# Mutating a nanobody against a bacterial translational repressor

The target is the cytotoxic translational repressor of a toxin-antitoxin stability system from Enterobacterales, or possibly one domain of it. The site is mostly helical, with some strand and loop residues.

Target sequence: MDYLEFIETTSFSKVRKELMEDDEFQELQNYLLKNHEKGDTLSHTGGCKKIRWNRQGMGKQGGVRVIYYVRLLSGRLYLLLVYPKNAKSDLTGKEKTILKSISQQFL

Starting nanobody: DVQLVESGGGLVQPGGSLRLSCAASGFDSSIVLVGWFRQAPGKEREFIGAIEYDGDLRFYAVSVKGRFTISRDNSKNTLYLQMNSLRPEDTAVYYCAALRGWPLPGGDNFYWGQGTLVTVSS

Computed backbone of the complex, before any changes:
């Protein structure tokens, strides 16, 4: 697959603009284009995935988590949430239920 | 302080309709989603649906899709849940909720109202 349409939720856009510059966001998108299958599948989310991303120039404390969903039949990758690693250890059951409802909306 | 106050609950017959309201105040820029959960006696809170606070995405749990609609009046800071074709299994306490985009350390990212009871019974 050499092409995916990247779609940001408003929730993702709002937070990623505080966390990374546009050039770094482009690098994240390039990484996901080639490597989206390598993300950790989140149980009970309808197939959402999580990756770790290290922001440039931030060292070990610059890590973020990116939650996304890939719908291969439509050639789309949905960027759902992003947050710094030190702000949250795990998604709660309620958060996973929300992610499941969002992923089901894209079927 | 974020505050959410639900109203509009009551007794309704099966097949009937009811509209719940949620008056919101004290939101800051961290709020990304607003929506509804419900809790039936002896069960965990169940997600119903949500909308993006600053966007157009709306989404619903399968159990209510096609019967329930979430809307918002921007001028009044009020979230609504229109419930149609109600069934006895929709009986629950309904909670308005707001979700932060940045998780709180060691905690839940949700703000909750106190709930409003909906009883669907003949």
């Amino acid at each position: 697959m050499d092409y995916l349409e990247f779609i940001e939720t408003t929730s993702f856009s709002k937070v990623r603009k505080e966390l990374m510059e546009d050039d770094e966001f482009q690098e994240l998108q390039n990484y996901l284009l080639k490597n989206h299958e390598k993300g950790d599948t989140l149980s009970h989310t309808g197939g959402c995935k999580k990756i770790r991303w290290n922001r440039q120039g931030m060292g070990k404390q610059g890590g973020v988590r990116v939650i996304y969903y890939v719908r291969l039949l439509s050639g789309r990758l949905y960027l759902l949430l992003v947050y710094p690693k030190n702000a949250k250890s795990d998604l709660t059951g309620k958060e996973k239920t929300i992610l499941k409802s969002i992923s089901q909306q894209f079927l | 302080d974020v505050q959410l106050v639900e109203s509009g609950g009551g007794l309704v017959q099966p097949g009937g309709s009811l509209r719940l309201s949620c008056a919101a105040s004290g939101f800051d820029s961290s709020i990304v989603l607003v929506g509804w959960f419900r809790q039936a006696p002896g069960k965990e809170r169940e997600f119903i649906g949500a909308i993006e606070y600053d966007g157009d995405l709306r989404f619903y749990a399968v159990s209510v899709k096609g019967r329930f609609t979430i809307s918002r009046d921007n001028s009044k800071n009020t979230l609504y849940l229109q419930m149609n074709s109600l069934r006895p299994e929709d009986t629950a306490v309904y909670y308005c909720a707001a979700l932060r985009g940045w998780p709180l350390p060691g905690g839940d990212n949700f703000y909750w109202g106190q709930g409003t009871l909906v009883t669907v019974s003949s």

Numbering runs sequentially along each chain and follows no antibody scheme. The site spans target Thr9 to Val15 and Leu81 to Phe106. All structures and outcomes here are computed, and none is measured in an assay. Each candidate is built on, and compared with, the working design, meaning the best so far.

## S29R

Binder Ser29, in CDR1, makes a backbone hydrogen bond to target Lys14. What does arginine do here?

Prediction: It is expected to hurt, and no reliable pose emerges. A positive charge near Lys14 may be repelled. The starting nanobody remains the working design.

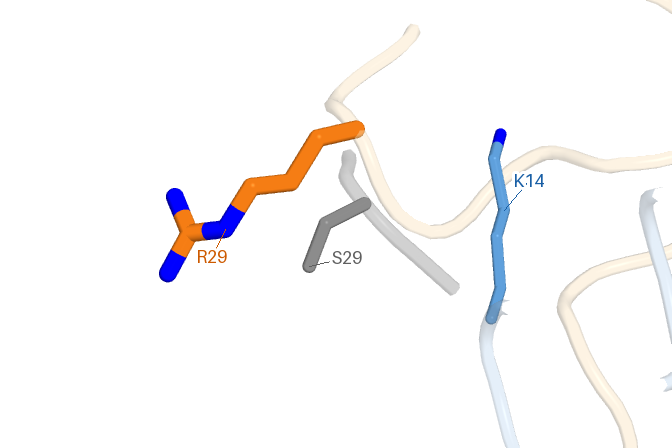
S29R near target Lys14, with the old side chain gray, the new one orange and the target residue blue. Dashes in these pictures mark polar contacts in a single prediction; the text goes by what most predictions agree on, which may be fewer bonds.

## G101R and P103K

In the binder's CDR3, Gly101 grazes target Val15 and Val82, while Pro103 rests against Ala87 and Lys88. How do two long, basic replacements fare?

Prediction: Binding is predicted to weaken greatly, with no dependable model of the complex. Either mutation could be responsible, and neither is kept.

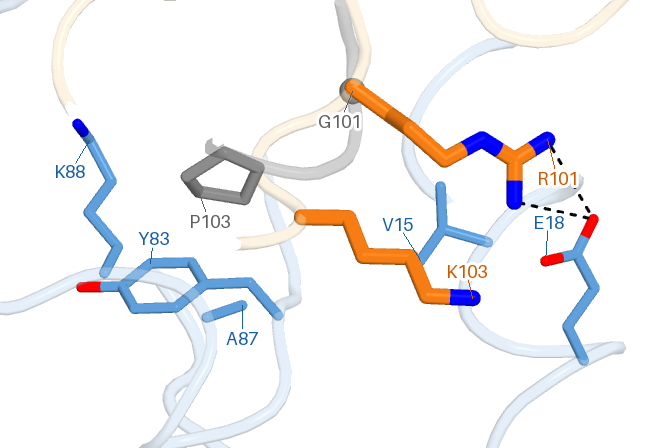
G101R and P103K with target Val15, Glu18, Tyr83, Ala87 and Lys88.

## R58H and F59Q

Binder Arg58, in CDR2, makes a backbone hydrogen bond to target Gln105, and binder Phe59 lies against Ile98, Ser101, Ile102 and Gln105. What follows from histidine and glutamine?

Prediction: The pair is expected to hurt badly and is dropped. The pose is uncertain, but polar glutamine plausibly suits the two isoleucines poorly. Histidine may also contribute.

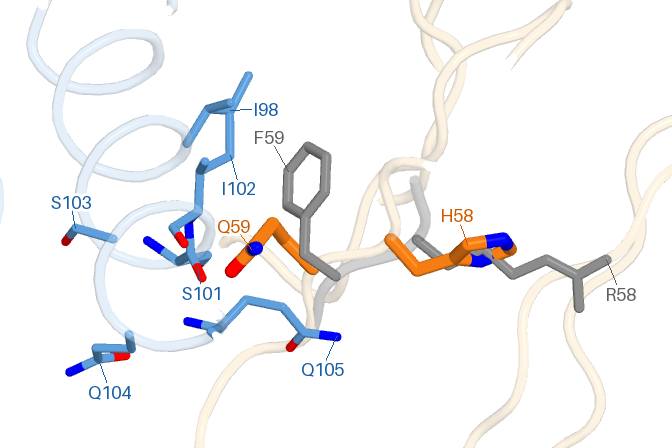
R58H and F59Q, laid onto the working design's pose, with target Ile98, Ser101, Ile102 and Gln105.

## P103K

What happens if only binder Pro103, which contacts target Ala87 and Lys88, becomes lysine?

Prediction: This alone is predicted to weaken binding sharply, leaving no convincing pose, and it is discarded. Losing proline may loosen the loop, and the added charge may repel Lys88. It could account for the earlier result with G101R.

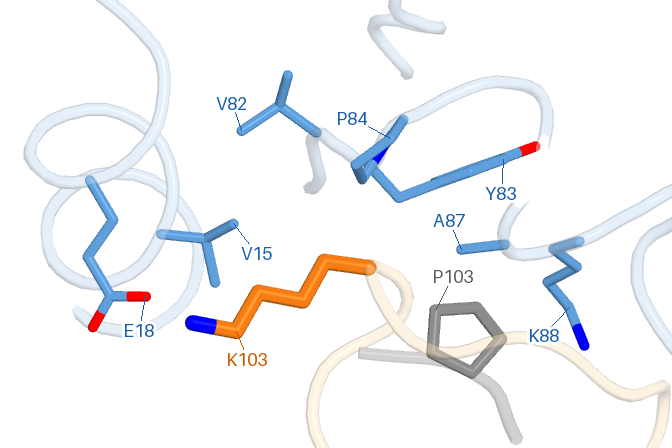
P103K, laid onto the working design's pose, with target Tyr83, Pro84, Ala87 and Lys88.

## P103W and N109Q

Binder Pro103 meets target Ala87 and Lys88, and binder Asn109, also in CDR3, hydrogen-bonds to Glu95. What comes of enlarging both?

Prediction: A large loss of binding is predicted, so both are set aside. No trustworthy pose shows why, though removing the proline may again matter.

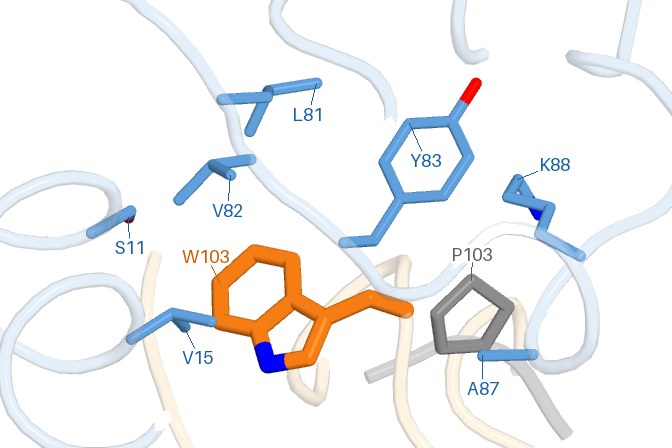
P103W with target Val15, Tyr83, Ala87 and Lys88.

## E52R and G107N

Binder Glu52, in CDR2, hydrogen-bonds to the backbone of target Thr10 and Ser11 and to the Thr10 side chain. Binder Gly107, in CDR3, brushes Lys88. How do arginine and asparagine compare?

Prediction: They are expected to hurt severely and are rejected. The nanobody cannot be placed reliably. Arginine probably cannot replace glutamate as a hydrogen-bond acceptor, although G107N may share the blame.

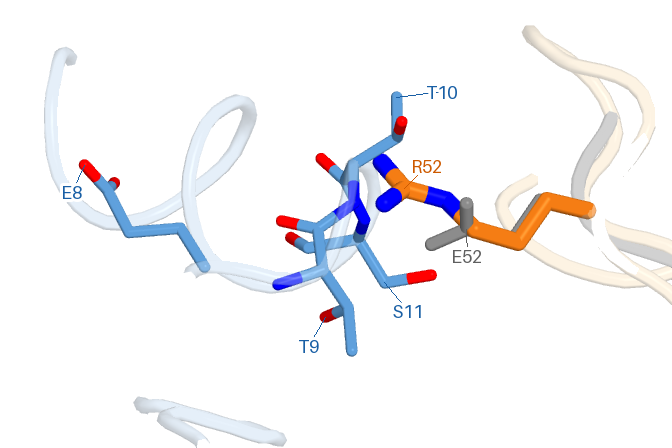
E52R, laid onto the working design's pose, with target Glu8, Thr9, Thr10 and Ser11.

## D54L and P103K

Binder Asp54, in CDR2, forms a salt bridge with target Lys14, and binder Pro103 sits against Ala87 and Lys88. What do leucine and lysine bring?

Prediction: Predicted binding falls steeply, with no settled pose, and the working design stands. Leucine cannot form the salt bridge, but P103K is so costly alone that the effect of D54L is unknown.

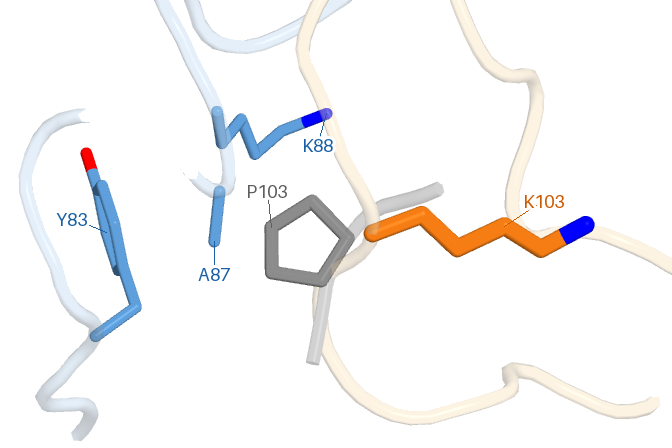
P103K with target Tyr83, Ala87 and Lys88.

## V32L

Binder Val32, in CDR1, touches target Ser11. What does one more carbon do?

Prediction: It is predicted to strengthen binding, and V32L enters the working design. Leu32 contacts target Ser11, Lys14 and Val15, suggesting that its longer reach fills space along this helix. Elsewhere, binder Leu57 gains packing against target Phe106, while binder Pro103 loses its packing against Ala87.

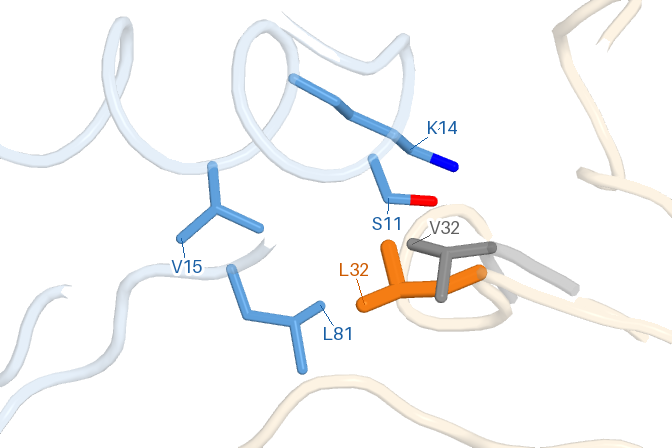
V32L with target Ser11, Lys14, Val15 and Leu81.

## F110Q

Binder Phe110, in CDR3, lies against target Lys94 and Ile98. How does glutamine fare there?

Prediction: It is expected to hurt greatly and is not kept. No credible pose results. The ring probably covers Ile98 and the carbon chain of Lys94 better than a polar amide can.

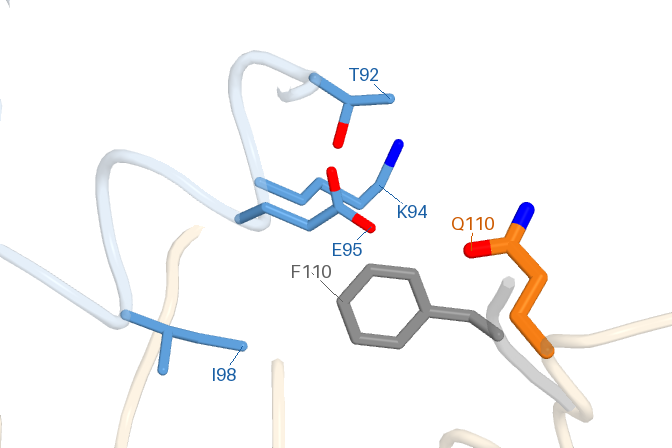
F110Q, laid onto the working design's pose, with target Thr92, Lys94, Glu95 and Ile98.

## P103I and P105L

The binder's CDR3 prolines, Pro103 and Pro105, only skim target Ala87 in the working design. What do branched hydrophobic residues change?

Prediction: The pair is predicted to weaken binding, so the prolines stay. Both replacements still just graze Ala87, with Leu105 also brushing target Asn86. The loop may lose rigidity for little added contact.

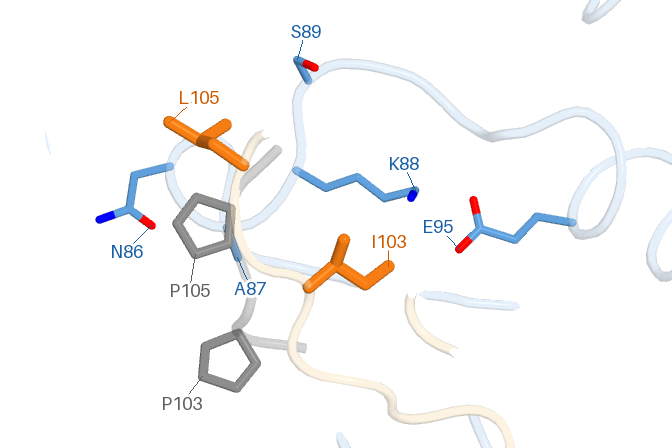
P103I and P105L with target Asn86, Ala87 and Lys88.

## F59Y

Binder Phe59 now covers target Ile98, Ser101 and Ile102. What is the effect of adding a hydroxyl?

Prediction: Tyrosine is expected to hurt and is dropped. It contacts target Ile102 and Gln105, leaving Ile98 and Ser101. Binder Glu52 loses its hydrogen bonds to Ser11, and binder Leu57 its packing against Phe106. Accommodating the hydroxyl may shift CDR2.

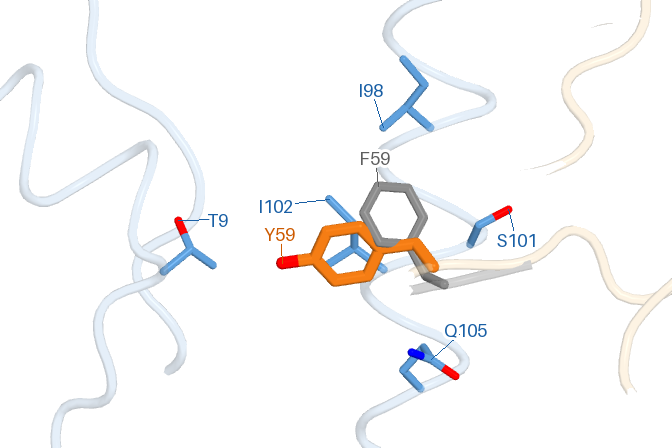
F59Y with target Thr9, Ile98, Ser101, Ile102 and Gln105.

## F59W

And if binder Phe59, against target Ile98, Ser101 and Ile102, becomes tryptophan?

Prediction: Much weaker binding is predicted, without a reliable pose, so phenylalanine stays. Together with F59Y, this suggests a snug site suited to a plain phenyl ring.

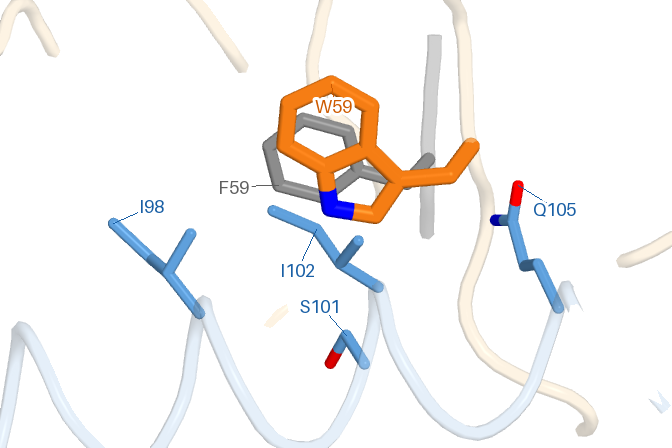
F59W with target Ile98, Ser101, Ile102 and Gln105.

## L57F and R58N

In the binder's CDR2, Leu57 rests on target Phe106, and Arg58 now makes only glancing contact with Gln105. How do phenylalanine and asparagine perform?

Prediction: They are expected to hurt badly, and neither is retained. With the pose uncertain, contacts offer no explanation.

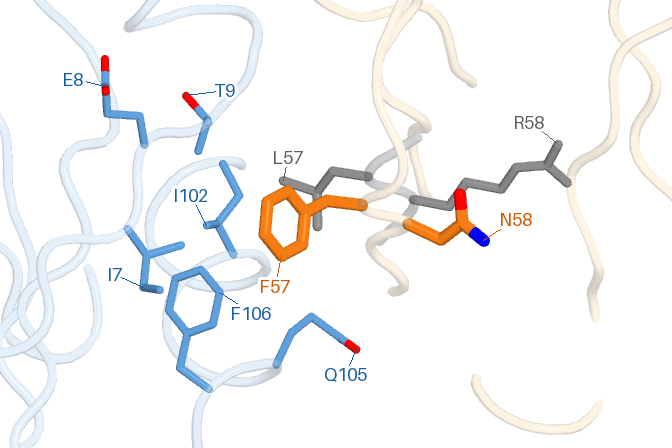
L57F and R58N with target Ile7, Ile102, Gln105 and Phe106.

## R58T and G101P

Binder Arg58 grazes target Gln105, and binder Gly101 now has no consistent partner. What do threonine and proline do?

Prediction: Together they are expected to help, and both join V32L in the working design. Thr58 makes a backbone hydrogen bond to Gln105, and Pro101 settles against target Val15. Proline may also steady CDR3, but the gain cannot be assigned to either mutation.

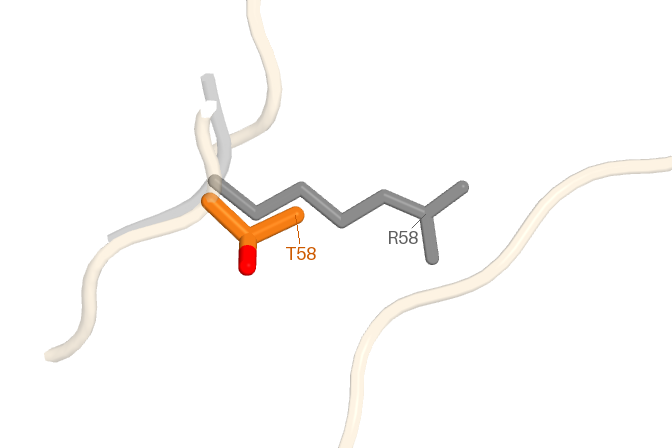
R58T, with no target residue near enough to be drawn.

## E52Q

Binder Glu52 lies against target Thr9 and Thr10 and hydrogen-bonds to the backbones and side chains of Thr10 and Ser11. How does its neutral counterpart compare?

Prediction: Glutamine is predicted to weaken binding drastically and is rejected. No dependable pose remains. Since the size hardly changes, the charged carboxylate is probably what these hydrogen-bond donors need.

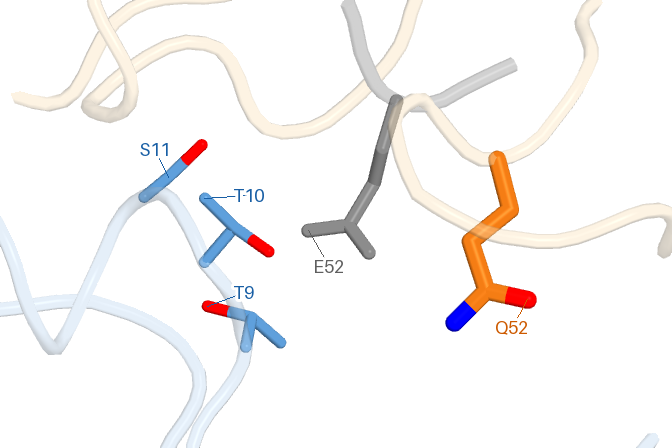
E52Q with target Thr9, Thr10 and Ser11.

## E52H and P101M

Binder Glu52 bonds to target Thr10 and Ser11, while binder Pro101 contacts Val15. What results from histidine and methionine?

Prediction: This candidate is expected to hurt severely, gives no convincing pose and is discarded. Losing the carboxylate is a likely cause, though the part played by P101M is unresolved.

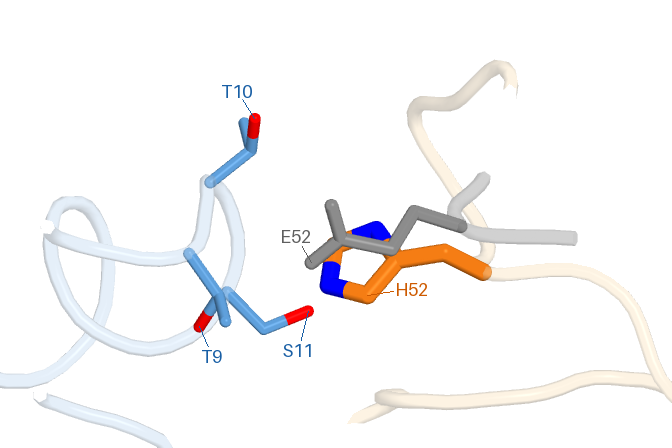
E52H with target Thr9, Thr10 and Ser11.

## L99Y

Binder Leu99, in CDR3, only just reaches target Glu95. What does tyrosine do there?

Prediction: It is predicted to strengthen binding and is carried forward. Tyr99 lies against Glu95 and hydrogen-bonds to it, probably helping by offering a donor that leucine's side chain lacks. Binder Pro101 gains a backbone hydrogen bond to target Lys88, and binder Leu32 regains a lapsed contact with Lys14. In exchange, binder Asn109 loses its bond to Glu95, and binder Glu52 loses its Thr9 contact and its bond to the Thr10 side chain.

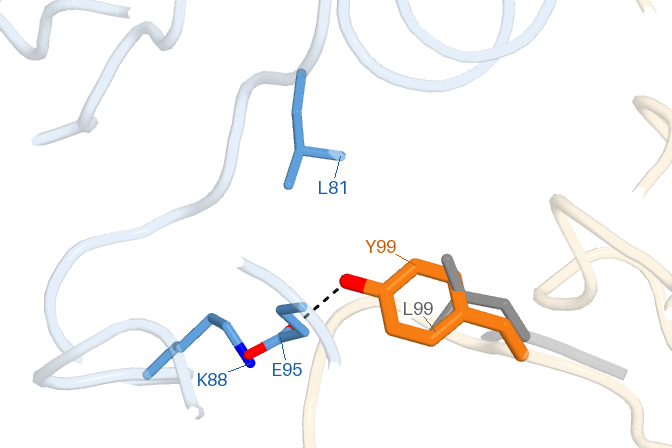
L99Y with target Leu81, Lys88 and Glu95.

## V32L, R58T, L99Y and G101P together

The best design overall carries these four mutations and is predicted to bind far better than the starting nanobody, with a confidently modelled interface.

Final sequence: DVQLVESGGGLVQPGGSLRLSCAASGFDSSILLVGWFRQAPGKEREFIGAIEYDGDLTFYAVSVKGRFTISRDNSKNTLYLQMNSLRPEDTAVYYCAAYRPWPLPGGDNFYWGQGTLVTVSS

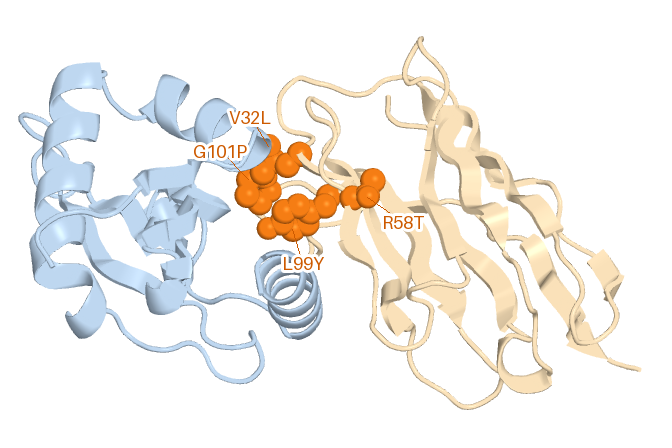
The whole complex, target pale blue and binder pale orange, with the side chains changed by V32L, R58T, L99Y and G101P as orange spheres.

## What this target wants from a binder

Around target Thr10 to Val15, the predictions favor a carboxylate at binder position 52 and leucine over valine at 32. Binder Ser29, Ile31 and Asp54 engage target Lys14, although the value of the Asp54 salt bridge is never isolated.

Along the target helix from Lys94 to Phe106, they favor phenylalanine at binder positions 59 and 110, both against Ile98, and tyrosine at 99 to bond with Glu95. Binder Thr58 and Pro101 are favored as a pair. The framework's Phe37, Phe47 and Trp112 also line this helix, and binder Trp102 meets target Tyr83, Pro84 and Ala87, but these aromatics go untested.

The predictions argue against replacing binder Glu52, enlarging Phe59, putting glutamine at 110, or adding positive charge at 29 or 103, near target lysines. Every candidate lacking Pro103 is predicted to bind more weakly, so they favor keeping that proline even where its contacts are faint.